Nanobody substitutions against a DUF433 domain-containing protein

The starting design was a 121-residue nanobody (VHH) that sat mainly against loops of its target, a DUF433 domain-containing protein. The structures and binding effects described here are computed predictions, plausible but unmeasured.

Target sequence: MREDLLKRIETNPKVMLGKPVIRGTRLTVEIILEKLSSGMTPEEIQMEYPFIQADDIRAALLYASEFLSLTGEYTIN

Starting design: QVQLQESGGGLEQPGGSLRLSCATSGVILDAFITGWYRQAPGKQRELVATFGLDGYTNYADFVEGRFTISRDNAKNTVYLQMNGLRPEDTAVYYCHAFLLSDDDDPIDNYWGQGTQVTVSS

Backbone model:
């Protein structure tokens, strides 16, 4: 389940300089997170980018969570 | 002057097949994310299938392997092969083409007029 969701995220040096994107698109995980942080709902994001599904947004969040888990060792509390 | 024109809809029996076509003009499709969406009466428009920039295809869960999206760049046409049709597939089907900037801002967002697919119950 979690592993299946992460398969929706792709890193490819030829796409957006290797930034994580929704697979098959150029839409970055970064932009999805930025839209969410600005107060947009997942439904509003899908209206702006009709080609993504709700699970793509969940995948972006999961990817970011996994990334922070790996890099949290360098964070000073 | 971008035009998307769907065709191939109609009335079909359960288990039957239809092939939808979306002829485009005014753009070169390989720079667009293209796809098919549907809207049944009283329901929200929902994604059916997408054909991505690198040729990656994606499908909604309800498709369950019954539909296949394809693109012919030489003909500037996107197709949806629909097999195993069910009454719940009854809807207006829309072709869609979407272009993002390098910063993921929407640039162009084009919808066709729709083609009716009706599957008898």

Numbering runs sequentially along each chain, not by an antibody scheme, and residues are the binder's unless marked as the target's. I33, Y37, L47, T50, H96, F98 and W111 gathered around target P50 and F51. In CDR2, L53 and Y56 lay along target R23 to R26, while CDR3 reached target R26, L27, T28, I31 and Y49. Each candidate was made from the best design so far, the baseline, and compared with it.

The first candidate carried L53M, D54R, Y56F and S101G. L53 had touched target G24 to R26, Y56 target R23 and G24, and the S101 backbone target R26; D54 had no regular partner. It ranked worse. R54 formed a salt bridge with target E10, but G101 lost its hydrogen bond, and glycine's flexibility may have loosened CDR3.

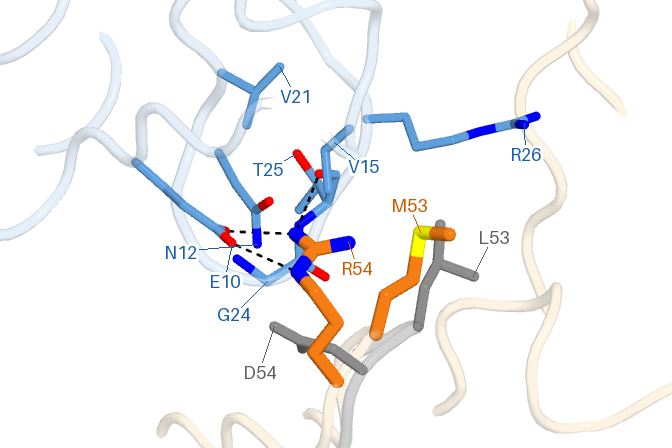
L53M and D54R near target E10, V15 and G24 to R26, with old side chains gray, new ones orange and target residues blue. Each close-up shows one of several predicted models, with close polar atoms joined by dashes; the description keeps to bonds found in a majority of the models.

Next came I33A, T50V, S101G and D103V. I33 and T50 had rested against target F51, S101 had bonded to target R26, and D103 had grazed target R26 and I31. Predicted binding was far weaker, and the binder could not be placed reliably. Less packing around target F51 was one possible cause.

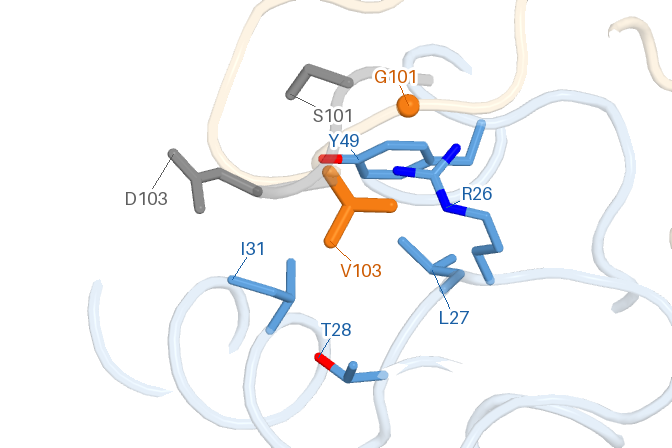
D103V and S101G overlaid on the baseline pose, near target R26, I31 and Y49.

L99D and I107D changed two CDR3 residues that made no lasting contact with the target. This candidate ranked better and became the baseline. Neither aspartate engaged the target, but N109 gained a hydrogen bond to the target E48 backbone and contact with target P50, while F98 and L100 lost some packing. Replacing hydrophobic side chains with charged ones may have resettled the loop.

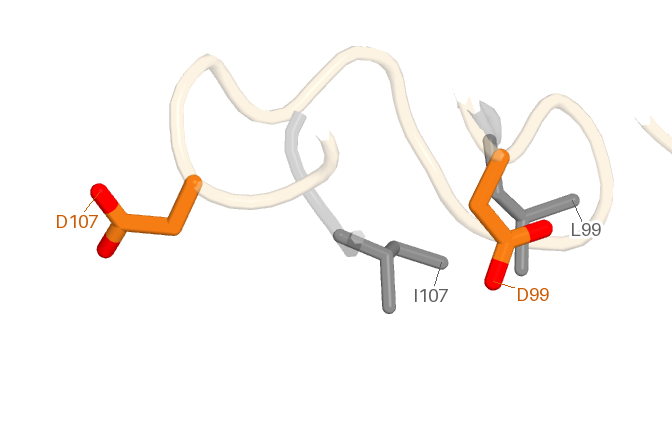
L99D and I107D, with no target residue close enough to draw.

I33V and L100K followed. I33 had lain against target T25 and F51, and L100 against target R26, to which its backbone also hydrogen-bonded. The pair ranked far lower. V33 kept the same neighbors, but K100 lost the hydrogen bond. Valine may have filled the space less well, or lysine may have been repelled by the arginine.

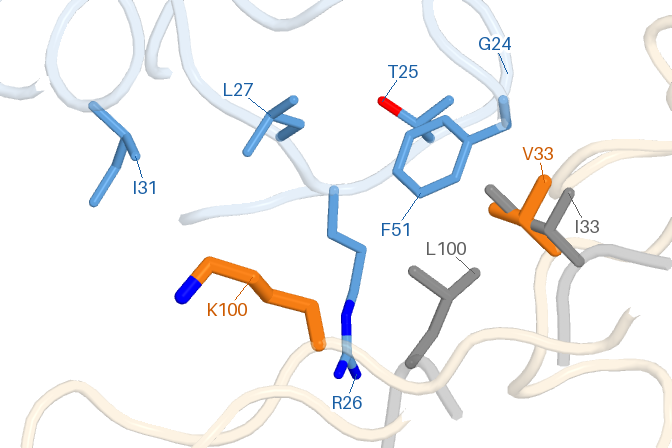
I33V and L100K beside target T25, R26 and F51.

T50V and H96W altered residues touching target F51 and P50, respectively. They were predicted to destabilize the complex greatly. W96 reached both target residues, but Y37 lost its hydrogen bond to the target F51 backbone and L47 lost contact with that residue. The bulky indole probably crowded the site, though T50V could have contributed.

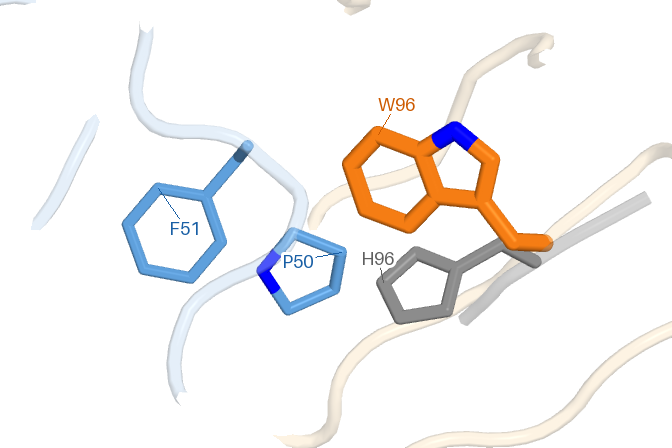
H96W beside target P50 and F51.

Another candidate combined I33P, beside target T25 and F51, with D104E, where aspartate had touched target L27, I31 and Y49. It ranked far worse and gave no dependable binding arrangement. Proline restricts the backbone and lacks an amide hydrogen, so it may have distorted CDR1.

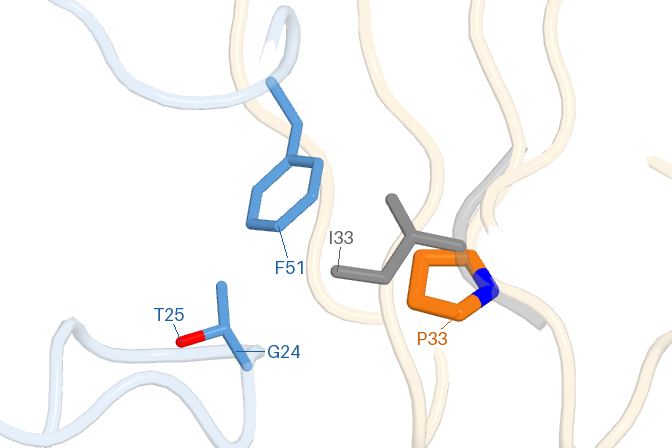
I33P overlaid on the baseline pose, near target G24, T25 and F51.

L53E and Y56E replaced the leucine and tyrosine lining target R23 to R26. Predicted binding was much weaker, and the binder's position was uncertain. Losing hydrophobic surface while bringing negative charges near target E10 was a plausible explanation.

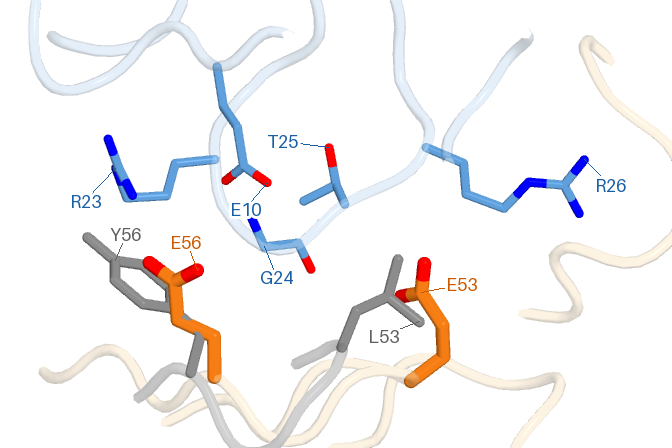
L53E and Y56E near target E10 and R23 to R26.

L53R was paired with L100I. Both leucines had touched target R26, and L53 also target G24 and T25. The ranking was essentially unchanged, so the baseline stayed. R53 added a salt bridge to target E10, contact with target V15 and a hydrogen bond to the target T25 backbone, while I100 behaved like leucine. The contacts did not explain why these additions brought no gain.

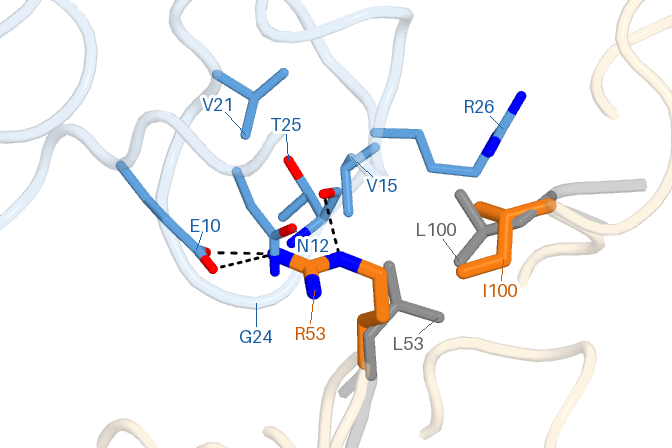
L53R and L100I near target E10, V15, T25 and R26.

I33V, L53R, Y56K and P106F were tried together. I33 had met target T25 and F51, L53 and Y56 target R23 to R26, and P106 target E48. The candidate ranked far lower. Without a trustworthy model of the complex the cause stayed unclear, although I33V had also appeared in an earlier large drop.

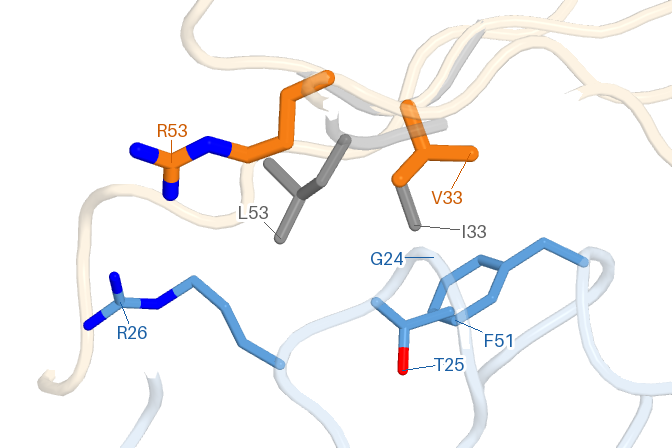
L53R and I33V overlaid on the baseline pose, near target G24 to R26 and F51.

T50A and N109Y came next. T50 had touched target F51, and N109 the target E48 backbone and P50. This design was predicted to bind far worse and found no convincing placement. Alanine may have left a gap, or tyrosine may have been unable to reproduce asparagine's short-reach hydrogen bond.

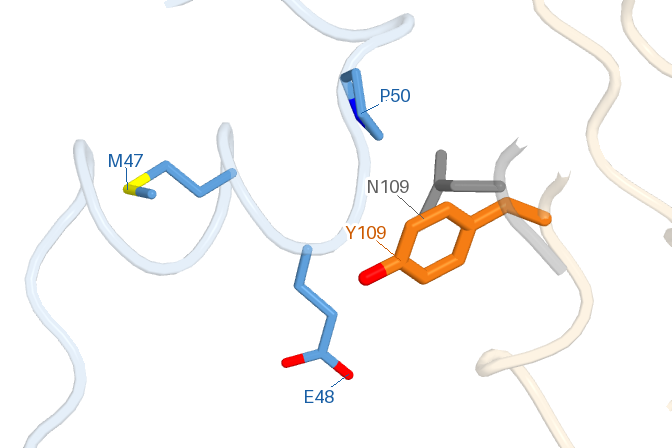
N109Y near target M47, E48 and P50.

I33L and Y56K changed residues lying against target T25 and F51 and target R23 and G24, respectively. Predicted binding was weaker. Both kept their neighbors, and K56 added a salt bridge to target E10. Isoleucine's shape or tyrosine's flat ring seemed to be worth more than that charge pair.

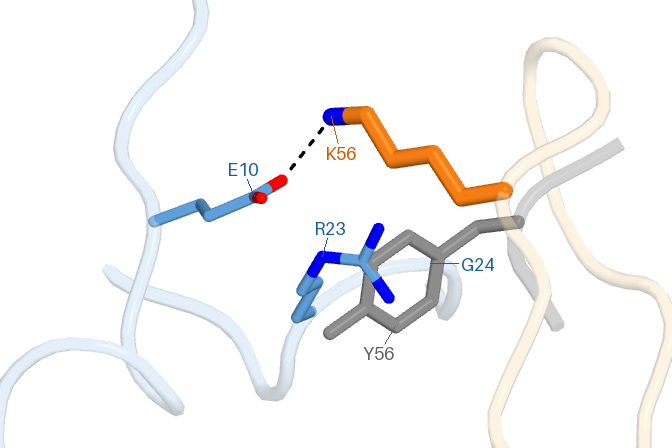
Y56K beside target E10, R23 and G24.

H96Y and N109E replaced two neighbors of target P50, the second also bonded to the target E48 backbone. The result ranked far worse. E109 lost that bond, Y96 shifted onto target F51, and Y37, L47 and T50 lost their earlier interactions with that residue despite new hydrogen bonds nearby. As with tryptophan, a larger ring at 96 appeared to displace its neighbors.

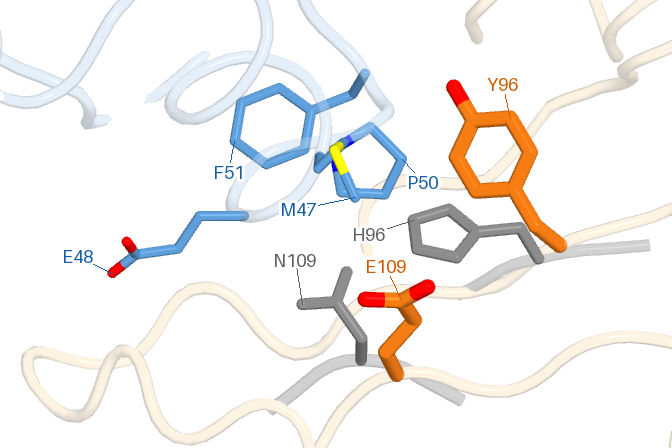
N109E and H96Y near target E48, P50 and F51.

The next pair was L100D and D104E, where leucine had touched target R26 and aspartate target L27, I31 and Y49. Predicted binding was about the same, and the baseline was retained. D100 added a hydrogen bond to the target R26 backbone, while E104 exchanged its packing for a backbone hydrogen bond to target Y49. Gains and losses may have cancelled.

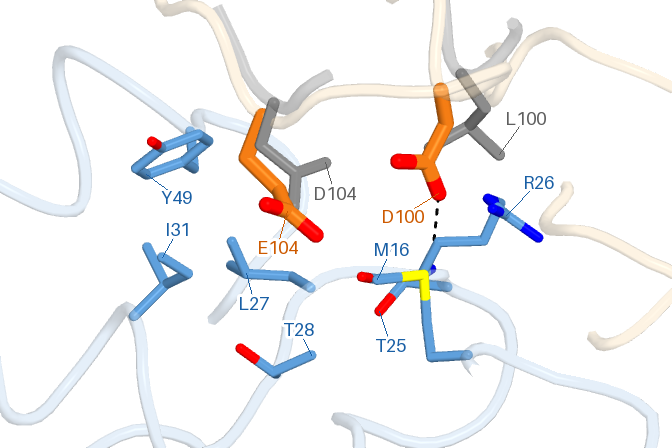
D104E and L100D near target R26, L27, I31 and Y49.

L53I and N58D both lay in CDR2, where L53 had lined target G24 to R26 and N58 had only brushed target Q53. The candidate ranked higher and became the baseline. I53 kept leucine's contacts. D58 formed a salt bridge with target R8 and a hydrogen bond to target Q53, despite the nearby negative charge of target D56. The Y59 backbone also bonded to target Q53, and D103 paired with target R26. These polar links probably helped, though neither substitution was tested alone.

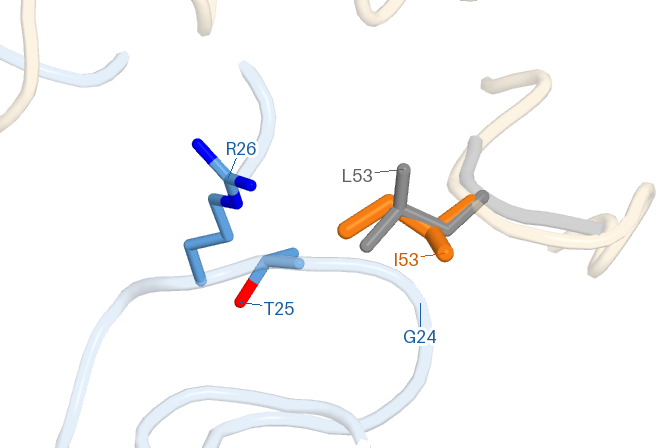
L53I beside target G24, T25 and R26.

I53R, F98Y, L100M and D102E followed. I53 had lined target G24 to R26, F98 had touched target Y49 and F51, and L100 target R26; D102 by then had no consistent partner. The set was predicted to stabilize the complex and was carried forward. R53 again reached target E10, V15 and the T25 backbone, while the other three positions kept their contacts or lack of them. Since R53 had brought no gain alongside I100, the benefit may have depended on the accompanying changes.

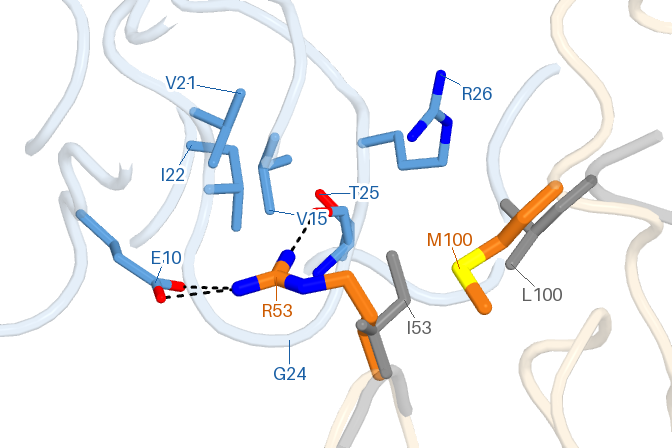
I53R and L100M near target E10, V15, T25 and R26.

Y98F and D99F changed a neighbor of target Y49 and F51 and a residue with no stable target contact. The candidate ranked lower. F98 added contact with target P50 and E102 paired with target R26, but P106 and N109 lost their hold on target E48, and N109 on target P50. A hydrophobic residue at 99 may have undone the earlier loop adjustment.

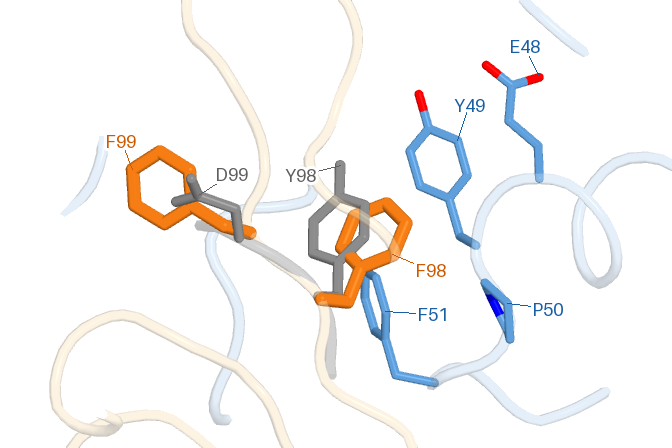
Y98F and D99F near target E48 to F51.

M100Q and N109S altered residues touching target R26 and target E48 and P50, respectively. This design was predicted to bind worse. Q100 added a hydrogen bond to the target R26 backbone, but S109 lost target E48 and only skimmed target P50. Serine was probably too short to stand in for asparagine.

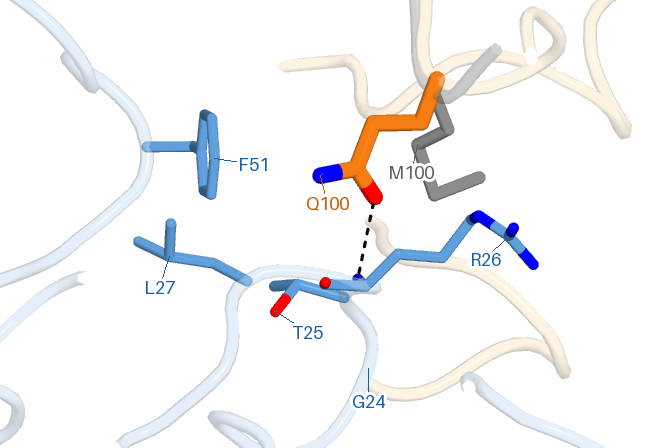
M100Q near target T25, R26, L27 and F51.

Another candidate combined D58N, M100Q, P106D and N109S. D58 had engaged target R8 and Q53, M100 target R26, and P106 and N109 target E48. It ranked worse. N58 and S109 made only glancing contact, D106 made none that lasted, and Q100 stayed on target R26. The lost polar links likely contributed.

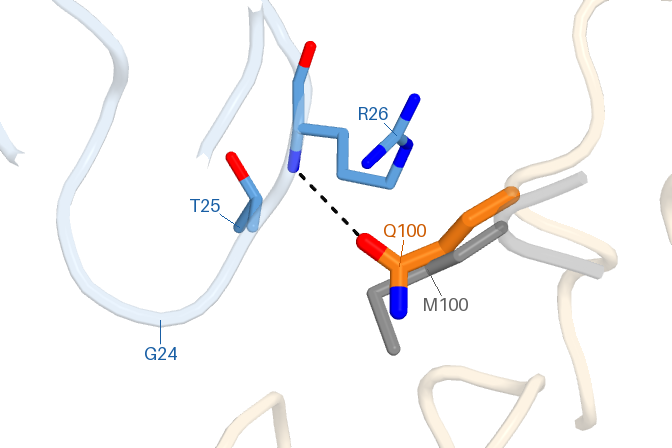
M100Q beside target G24, T25 and R26.

Y56I, Y59W, Y98D and P106N were applied together. The original residues had met target R23 and G24, target Q53, target Y49 and F51, and target E48, in that order. Predicted binding was far weaker, with no reliable placement. Removing two aromatic contacts and putting a charge beside target F51 may have been responsible.

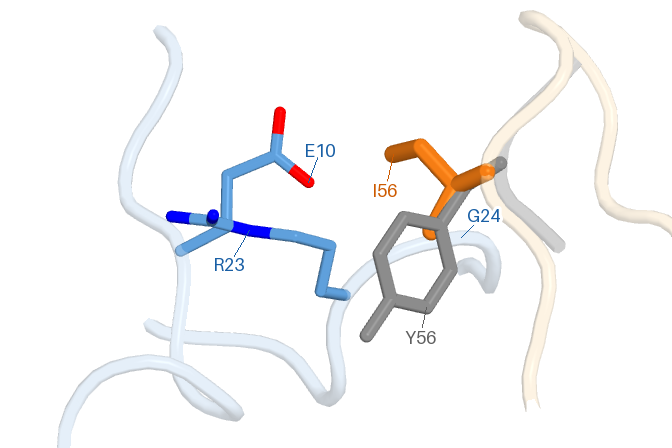
Y56I overlaid on the baseline pose, near target E10, R23 and G24.

The best design overall carried L53R, N58D, F98Y, L99D, L100M, D102E and I107D. It ranked far better than the start, and its interface was predicted with confidence.

Final design: QVQLQESGGGLEQPGGSLRLSCATSGVILDAFITGWYRQAPGKQRELVATFGRDGYTDYADFVEGRFTISRDNAKNTVYLQMNGLRPEDTAVYYCHAYDMSEDDDPDDNYWGQGTQVTVSS

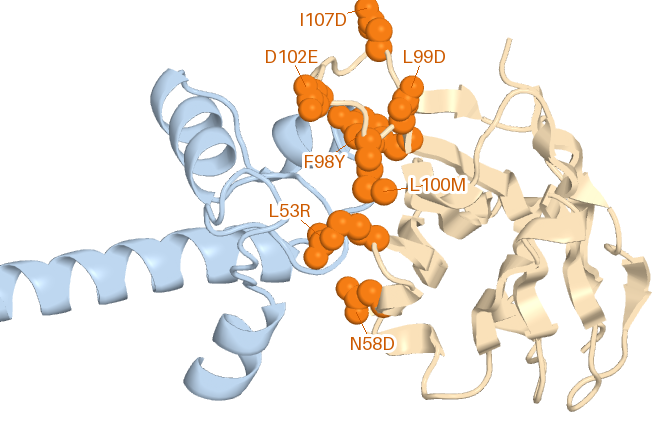
The whole final complex, with the target pale blue, the binder pale orange and side chains that differ from the start as orange spheres.

The predictions favored a close-fitting cradle around target P50 and F51: isoleucine at 33, threonine at 50, histidine at 96 and an aromatic ring at 98, supported by the unvaried Y37, L47 and W111. Around it they favored tyrosine at 56 against target R23 and G24, aspartate at 58 toward target R8 and Q53, and asparagine at 109 on the target E48 backbone, with aspartates at 99 and 107 off the interface. Position 53 accepted leucine, isoleucine or an arginine reaching target E10, each keeping a backbone hydrogen bond to target G24. Position 100 tolerated aliphatic side chains, methionine or aspartate beside target R26.

Because substitutions always came in groups, individual penalties remained inferences. The predictions argued against replacing I33, T50, Y56 or N109, enlarging the ring at 96, or placing lysine at 100, and a new salt bridge to target E10 did not by itself ensure a higher rank.